# Substitutions in a minibinder against an Acidobacteriota transport-associated protein

The target is a transport-associated protein from Acidobacteriota, possibly a single domain of it.

Target sequence: MLPYYGVFDNLAFSINGSSVTLYGQVVRPTTRSDAEHAVKRIPGITRVVNNIRVLPLSRIDDSIRNQTYRSIARTGGLYRYLQGTNPSIHIVVDRGHVTLEGIVSGRGDRTLAYVAANQVPGVFSVTNNLRVNGESELR

Starting binder: MSKEEKAKRVFEALRELSEINSYGNGDLSPAEQEALKEIERFSEKKKGKEVYVSLTSGRLRIEDEE

Backbone model:
Amino acid sequence: MLPYYGVFDNLAFSINGSSVTLYGQVVRPTTRSDAEHAVKRIPGITRVVNNIRVLPLSRIDDSIRNQTYRSIARTGGLYRYLQGTNPSIHIVVDRGHVTLEGIVSGRGDRTLAYVAANQVPGVFSVTNNLRVNGESELR
Amino acid sequence: MSKEEKAKRVFEALRELSEINSYGNGDLSPAEQEALKEIERFSEKKKGKEVYVSLTSGRLRIEDEE
């Protein structure tokens, strides 16, 4: 099985000096381990802390992932955000809680994605973390 | 190696975990473009001790020094 970072995964990192901490939620355990190995090979990185969580094995969550993907894909032009090897919308599902991460072109698309995800049977909640391109979120 | 260079190498290493099709791996998502821009801006400032970057959302946070 080839490890990869895909539409159902979330990855982040932090750097403090020569130490890197990895964060995220991933479907496959191999994504977590490969992320750590890839960063460890970088010259100048002396420590890697791996805080990536592997999402629970869940047929219900897998069903929600597939249905949420399809619901967004069939909604008003949103399929373009799901195409390619590195989609612009990521769908994180954890025990029935859906989080939308990424960037979309406009506020309308952000709202439509949220509505589409909420239509999926069995979803307990939808958190809309999508950014709109051109809007600052600096803190 | 500078903090900017380390951050870019970590970013690229994690990005290579993306499924790679027959096209190779040239195109950046909007979130990845934002993450790279924030990494570059980071190098232009005196900064706190820790910088967080999300590949998925492009969000950046800088932890304050005390």

All structures and outcomes here come from computational prediction, not experiment.

## Candidate 1: L17V

L17V, in the binder's first helix, comes out ahead in the prediction and becomes the running best. Valine keeps leucine's contacts with target D34 and A35 and adds T31, although a backbone hydrogen bond to target Y5 disappears. Elsewhere, the backbone of binder D27 gains a hydrogen bond to target N86. The shorter side chain may sit more comfortably against the target helix.

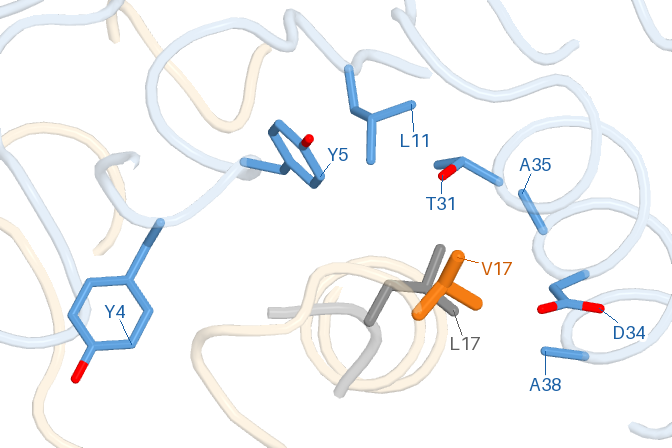
L17V near target T31, D34 and A35, with the old side chain gray, the new one orange and target residues blue. The close-ups each come from a single predicted structure, whose polar contacts are dashed; the description keeps to bonds found in a majority of the models.

## Candidate 2: E34A+V51T

E34A+V51T is predicted to diminish binding. Binder position 34, in the second helix, only grazes the target either way. On the first strand, T51 preserves the backbone pairing with target I15 but loses valine's packing against it. A polar hydroxyl may suit that greasy neighbor poorly, though either substitution could be responsible.

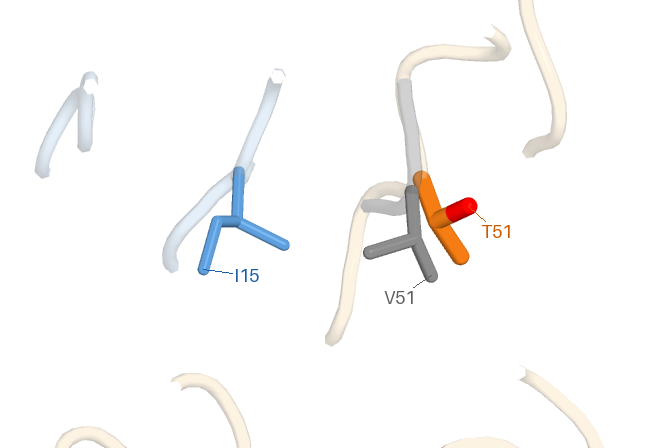
V51T beside target I15.

## Candidate 3: R59L

With R59L, on the binder's second strand, the design comes out behind in the prediction. Arginine hydrogen-bonds to the backbone of target N129 and lies against R131, whereas leucine merely brushes R131 and L138. Losing the hydrogen bond probably outweighs any relief from separating the positive charges.

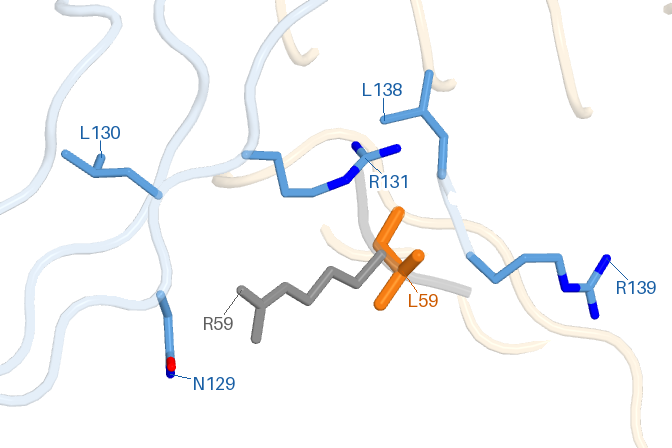
R59L near target N129, R131 and L138.

## Candidate 4: K6L

K6L is predicted to weaken binding. From the first helix, lysine rests against target I45 and hydrogen-bonds to the backbone of G17. Leucine retains I45 and adds I15 but cannot make that bond, and binder M1 loses touch with target P43. The site seems to want a polar tip on a nonpolar stem.

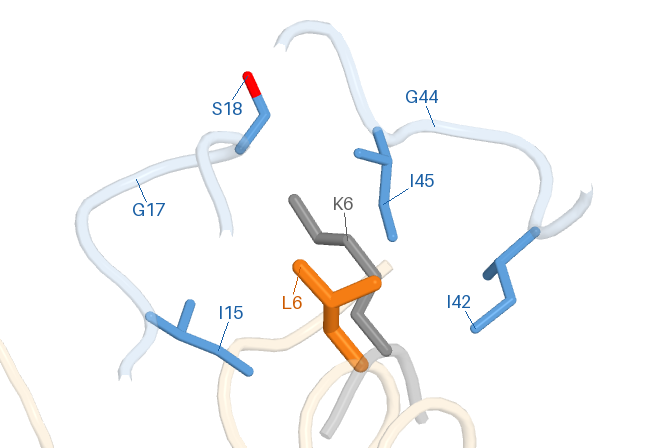
K6L among target I15, G17 and I45.

## Candidate 5: V51I+L60I

V51I+L60I is predicted to boost binding, and both substitutions join L17V in the running best. I51 keeps the backbone pairing with target I15, while position 60, on the second strand, has no persistent target contact before or after. Nearby, binder K49 and Y52 gain contacts with target N16 and S14, and T56 hydrogen-bonds to the target's L11 backbone. Isoleucine favors strands and may steady this region, but neither substitution can be credited individually.

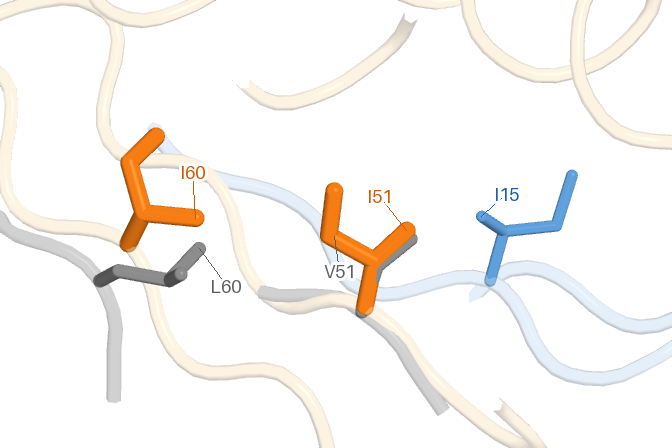
V51I+L60I, with target I15 drawn.

## Candidate 6: V17I+R59K

V17I+R59K comes out far behind in the prediction. The larger I17 still meets target D34 and A35 but loses T31. Lysine preserves the charge at binder position 59, yet gives up arginine's hydrogen bond to target N129 and its salt bridge with E137, keeping only a faint contact with R131. Either loss could matter.

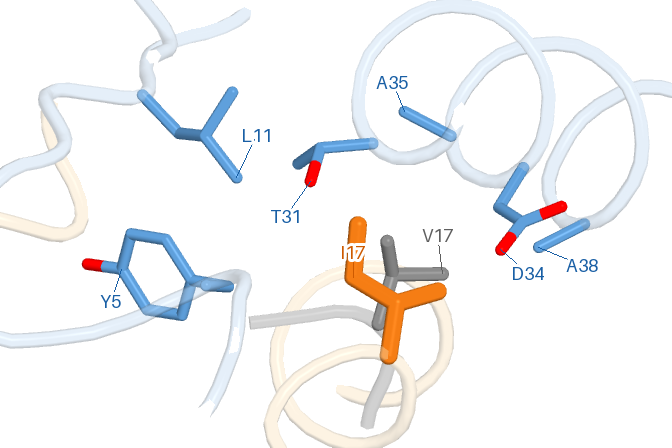
V17I near target T31, D34 and A35.

## Candidate 7: G24A

The loop substitution G24A is predicted to diminish binding. Neither residue makes a lasting contact with the target, so contacts do not explain the result. The binder's loop may need a backbone shape that glycine adopts more easily.

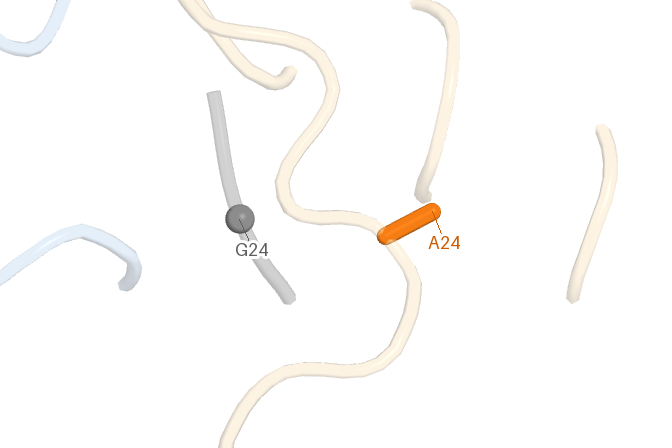
G24A, with the old binder overlaid on the new pose and no target residue close enough to draw.

## Candidate 8: K6L

Made on the updated running best, K6L comes out behind in the prediction again. Here lysine hydrogen-bonds to target S18 as well as the G17 backbone, and leucine trades these bonds for contact with I15. The repeat supports the idea that the polar tip matters.

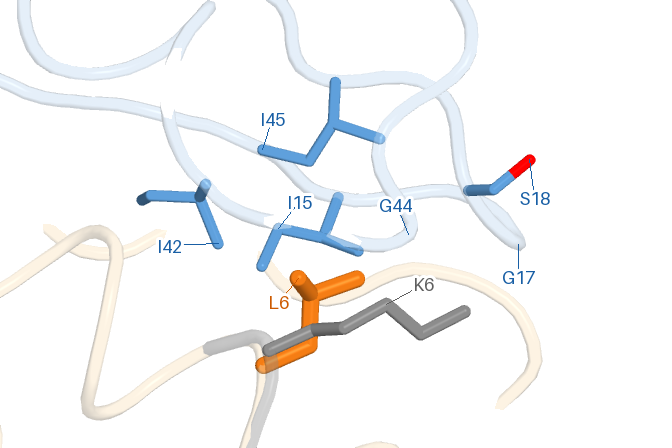
K6L near target I15, G17, S18 and I45.

## Candidate 9: E34Q

E34Q comes out about level in the prediction and is not kept. In the running best, binder E34 forms a salt bridge with target R131, while neutral glutamine finds no consistent partner. That bridge apparently contributes little, as is common for exposed ion pairs.

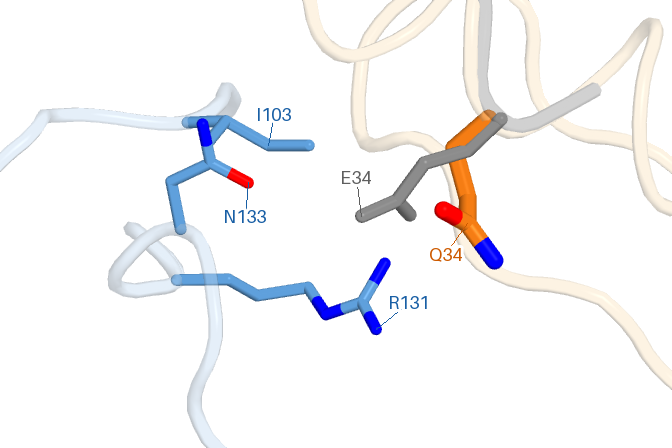
E34Q near target I103 and R131.

## Candidate 10: V17Q+D27K

V17Q+D27K is predicted to diminish binding sharply. Glutamine leaves valine's site against target T31, D34 and A35 and touches Y4 instead. In the binder's loop, K27 loses the backbone hydrogen bond to target N86, and contacts shift along the first helix too. Placing a long polar residue in a compact site is a plausible cause, though D27K may share the blame.

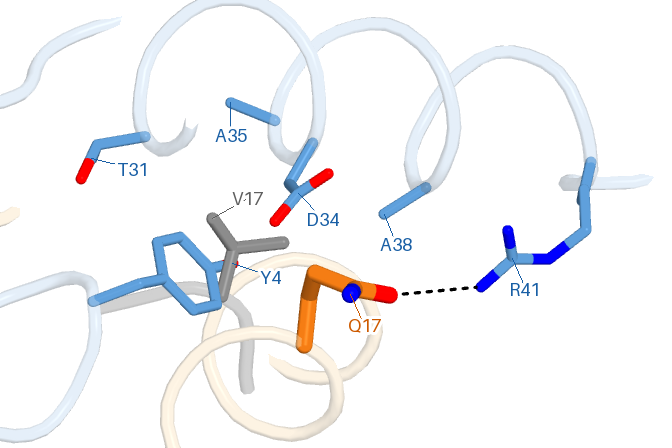
V17Q with target Y4, T31, D34 and A35.

## Candidate 11: S18M+T56L

S18M+T56L, both in binder loops, falls far behind in the prediction. Methionine adds contacts with target D9 and L11 where serine only skims G6. L56 remains against target N10 and H90 but loses E101, along with threonine's hydrogen bonds to N10 and the L11 backbone. The missing hydroxyl is a likely cost, although the methionine could also be disruptive.

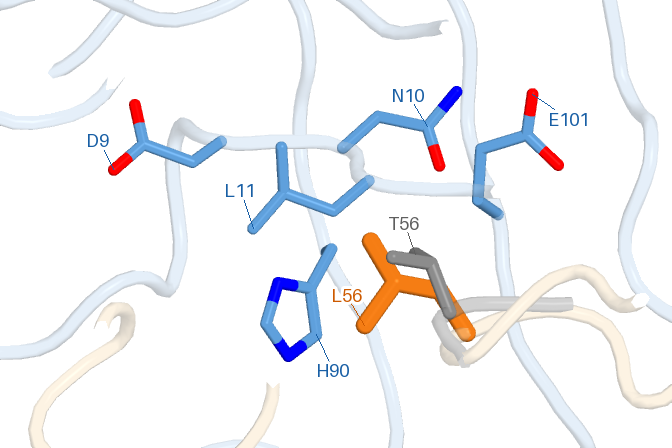
T56L among target N10, L11, H90 and E101.

## Candidate 12: R9V+F11M

A large drop in binding is predicted for R9V+F11M. Both first-helix positions keep their partners, with V9 against target I42 and M11 against target F13. However, binder M1 loses target P43, and binder K6 loses S18 and I45. The helix may settle differently with smaller side chains, but their separate effects are unknown.

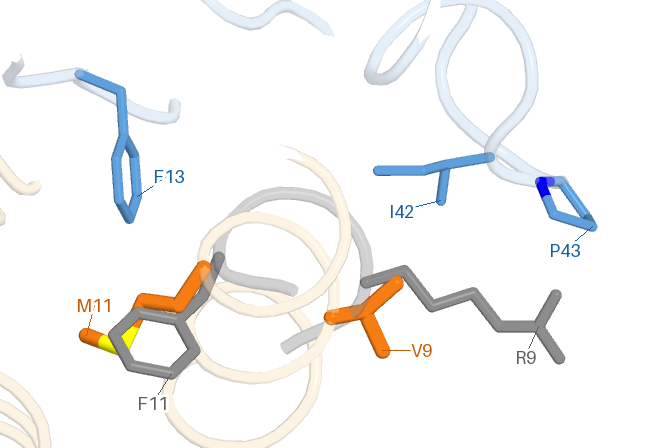
R9V+F11M beside target F13 and I42.

## Candidate 13: E34I

E34I comes out ahead in the prediction and is carried into the running best. It exchanges the salt bridge with target R131 for a light touch on I103. Since glutamine also removes the charge without any gain, the benefit presumably comes from isoleucine's nonpolar bulk, though so faint a contact explains little.

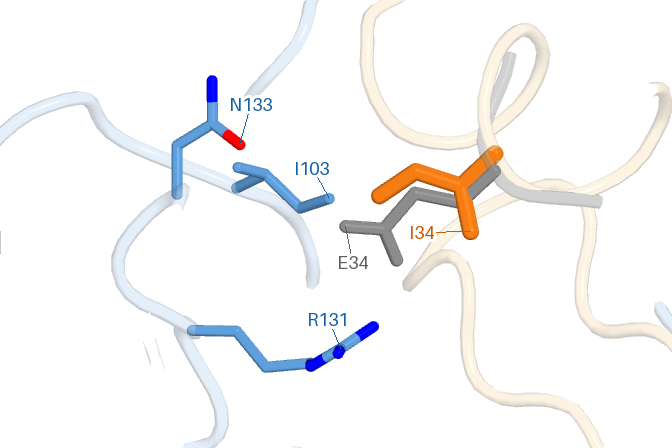
E34I near target I103 and R131.

## Candidate 14: D27L

D27L leaves predicted binding essentially unchanged and is not adopted. This binder position hydrogen-bonds to target N86 through its backbone, which leucine does just as aspartate does.

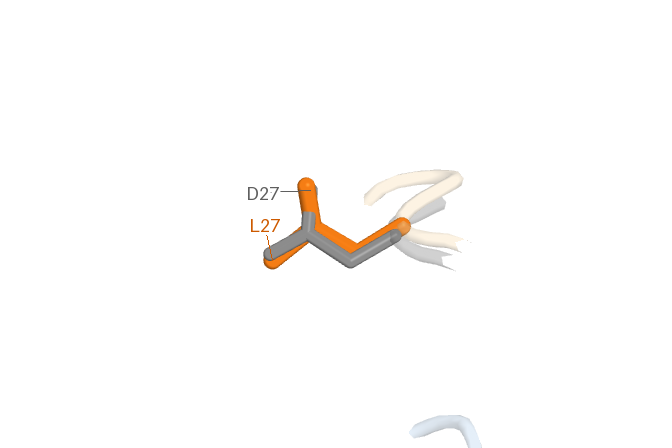
D27L, with no target residue close enough to draw.

## Candidate 15: D27Q

D27Q also comes out roughly even in the prediction, so aspartate stays. The backbone bond to target N86 survives with acidic, nonpolar and neutral polar residues, suggesting that the side chain matters little as long as that bond holds.

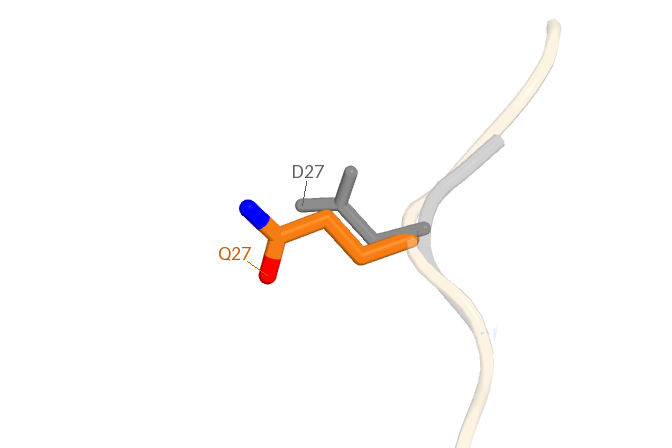
D27Q, with no target residue near enough to show.

## Candidate 16: L14Y

L14Y is predicted to diminish binding greatly. In the first helix, leucine nestles against target F13, L22 and A35. Tyrosine keeps these, reaches target L11, A12 and I52, and hydrogen-bonds to the backbone of target A12 and Y23. Despite the added contacts, its ring and hydroxyl are probably too bulky and polar for this hydrophobic pocket.

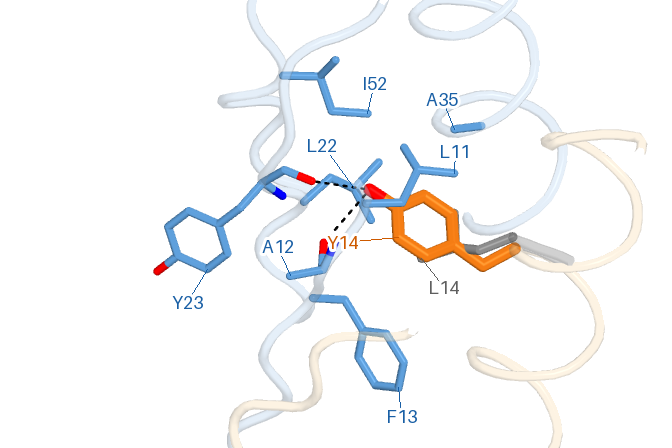
L14Y among target A12, F13, L22, Y23 and A35.

## Candidate 17: V10M

V10M comes out far behind in the prediction. Methionine keeps valine's contacts with target F13, V20, V39 and I42 and extends to I15. Meanwhile, binder M1, K6 and L14 lose target P43, I45 and L22, respectively. The longer side chain seems to nudge the first helix out of position.

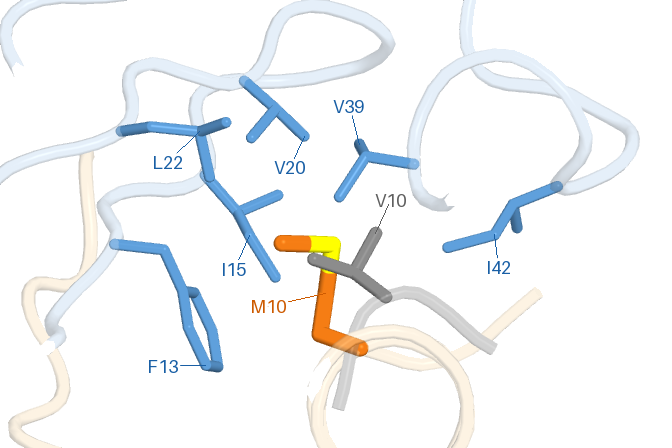
V10M among target F13, I15, V20, V39 and I42.

## The final design

The best design overall is candidate 13, carrying L17V+E34I+V51I+L60I. It comes out far ahead of the starting binder in the prediction, and its interface is modelled with confidence.

Final binder: MSKEEKAKRVFEALREVSEINSYGNGDLSPAEQIALKEIERFSEKKKGKEIYVSLTSGRIRIEDEE

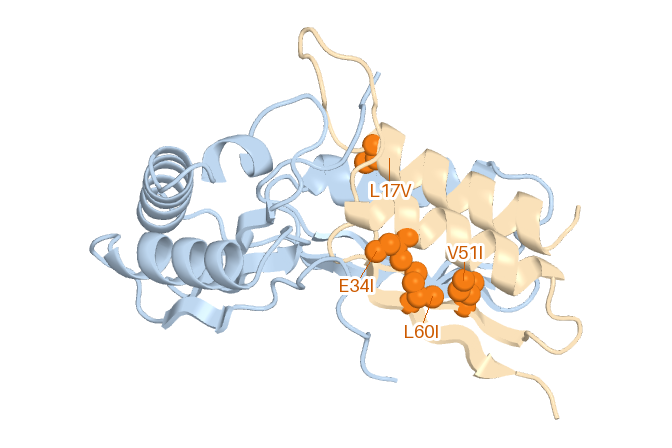
The final complex, with the target pale blue, the binder pale orange and the substituted side chains as orange spheres.

## What this target wants

The predictions favor modestly sized aliphatic residues along the binder's first helix: V10 and L14 in the hydrophobic patch around target F13, and V17 against target T31, D34 and A35. Larger residues at 10 and 14 fare much worse despite touching more of the target. Lysine is preferred to leucine at binder position 6, where it reaches the target's G17 backbone.

Binder I51, V53 and L55 pair through their backbones with target I15, F13 and L11, and isoleucines at 51 and 60 are favored as a pair. Beyond that pairing, the predictions support keeping binder R59 for its hydrogen bond to target N129 and, less certainly, T56 for its bonds to target N10 and L11.

At the margins, the predictions favor glycine at binder position 24 and isoleucine at 34, while 27 tolerates leucine or glutamine. The main things to avoid are crowding the hydrophobic patch and trading side-chain hydrogen bonds for extra nonpolar contact.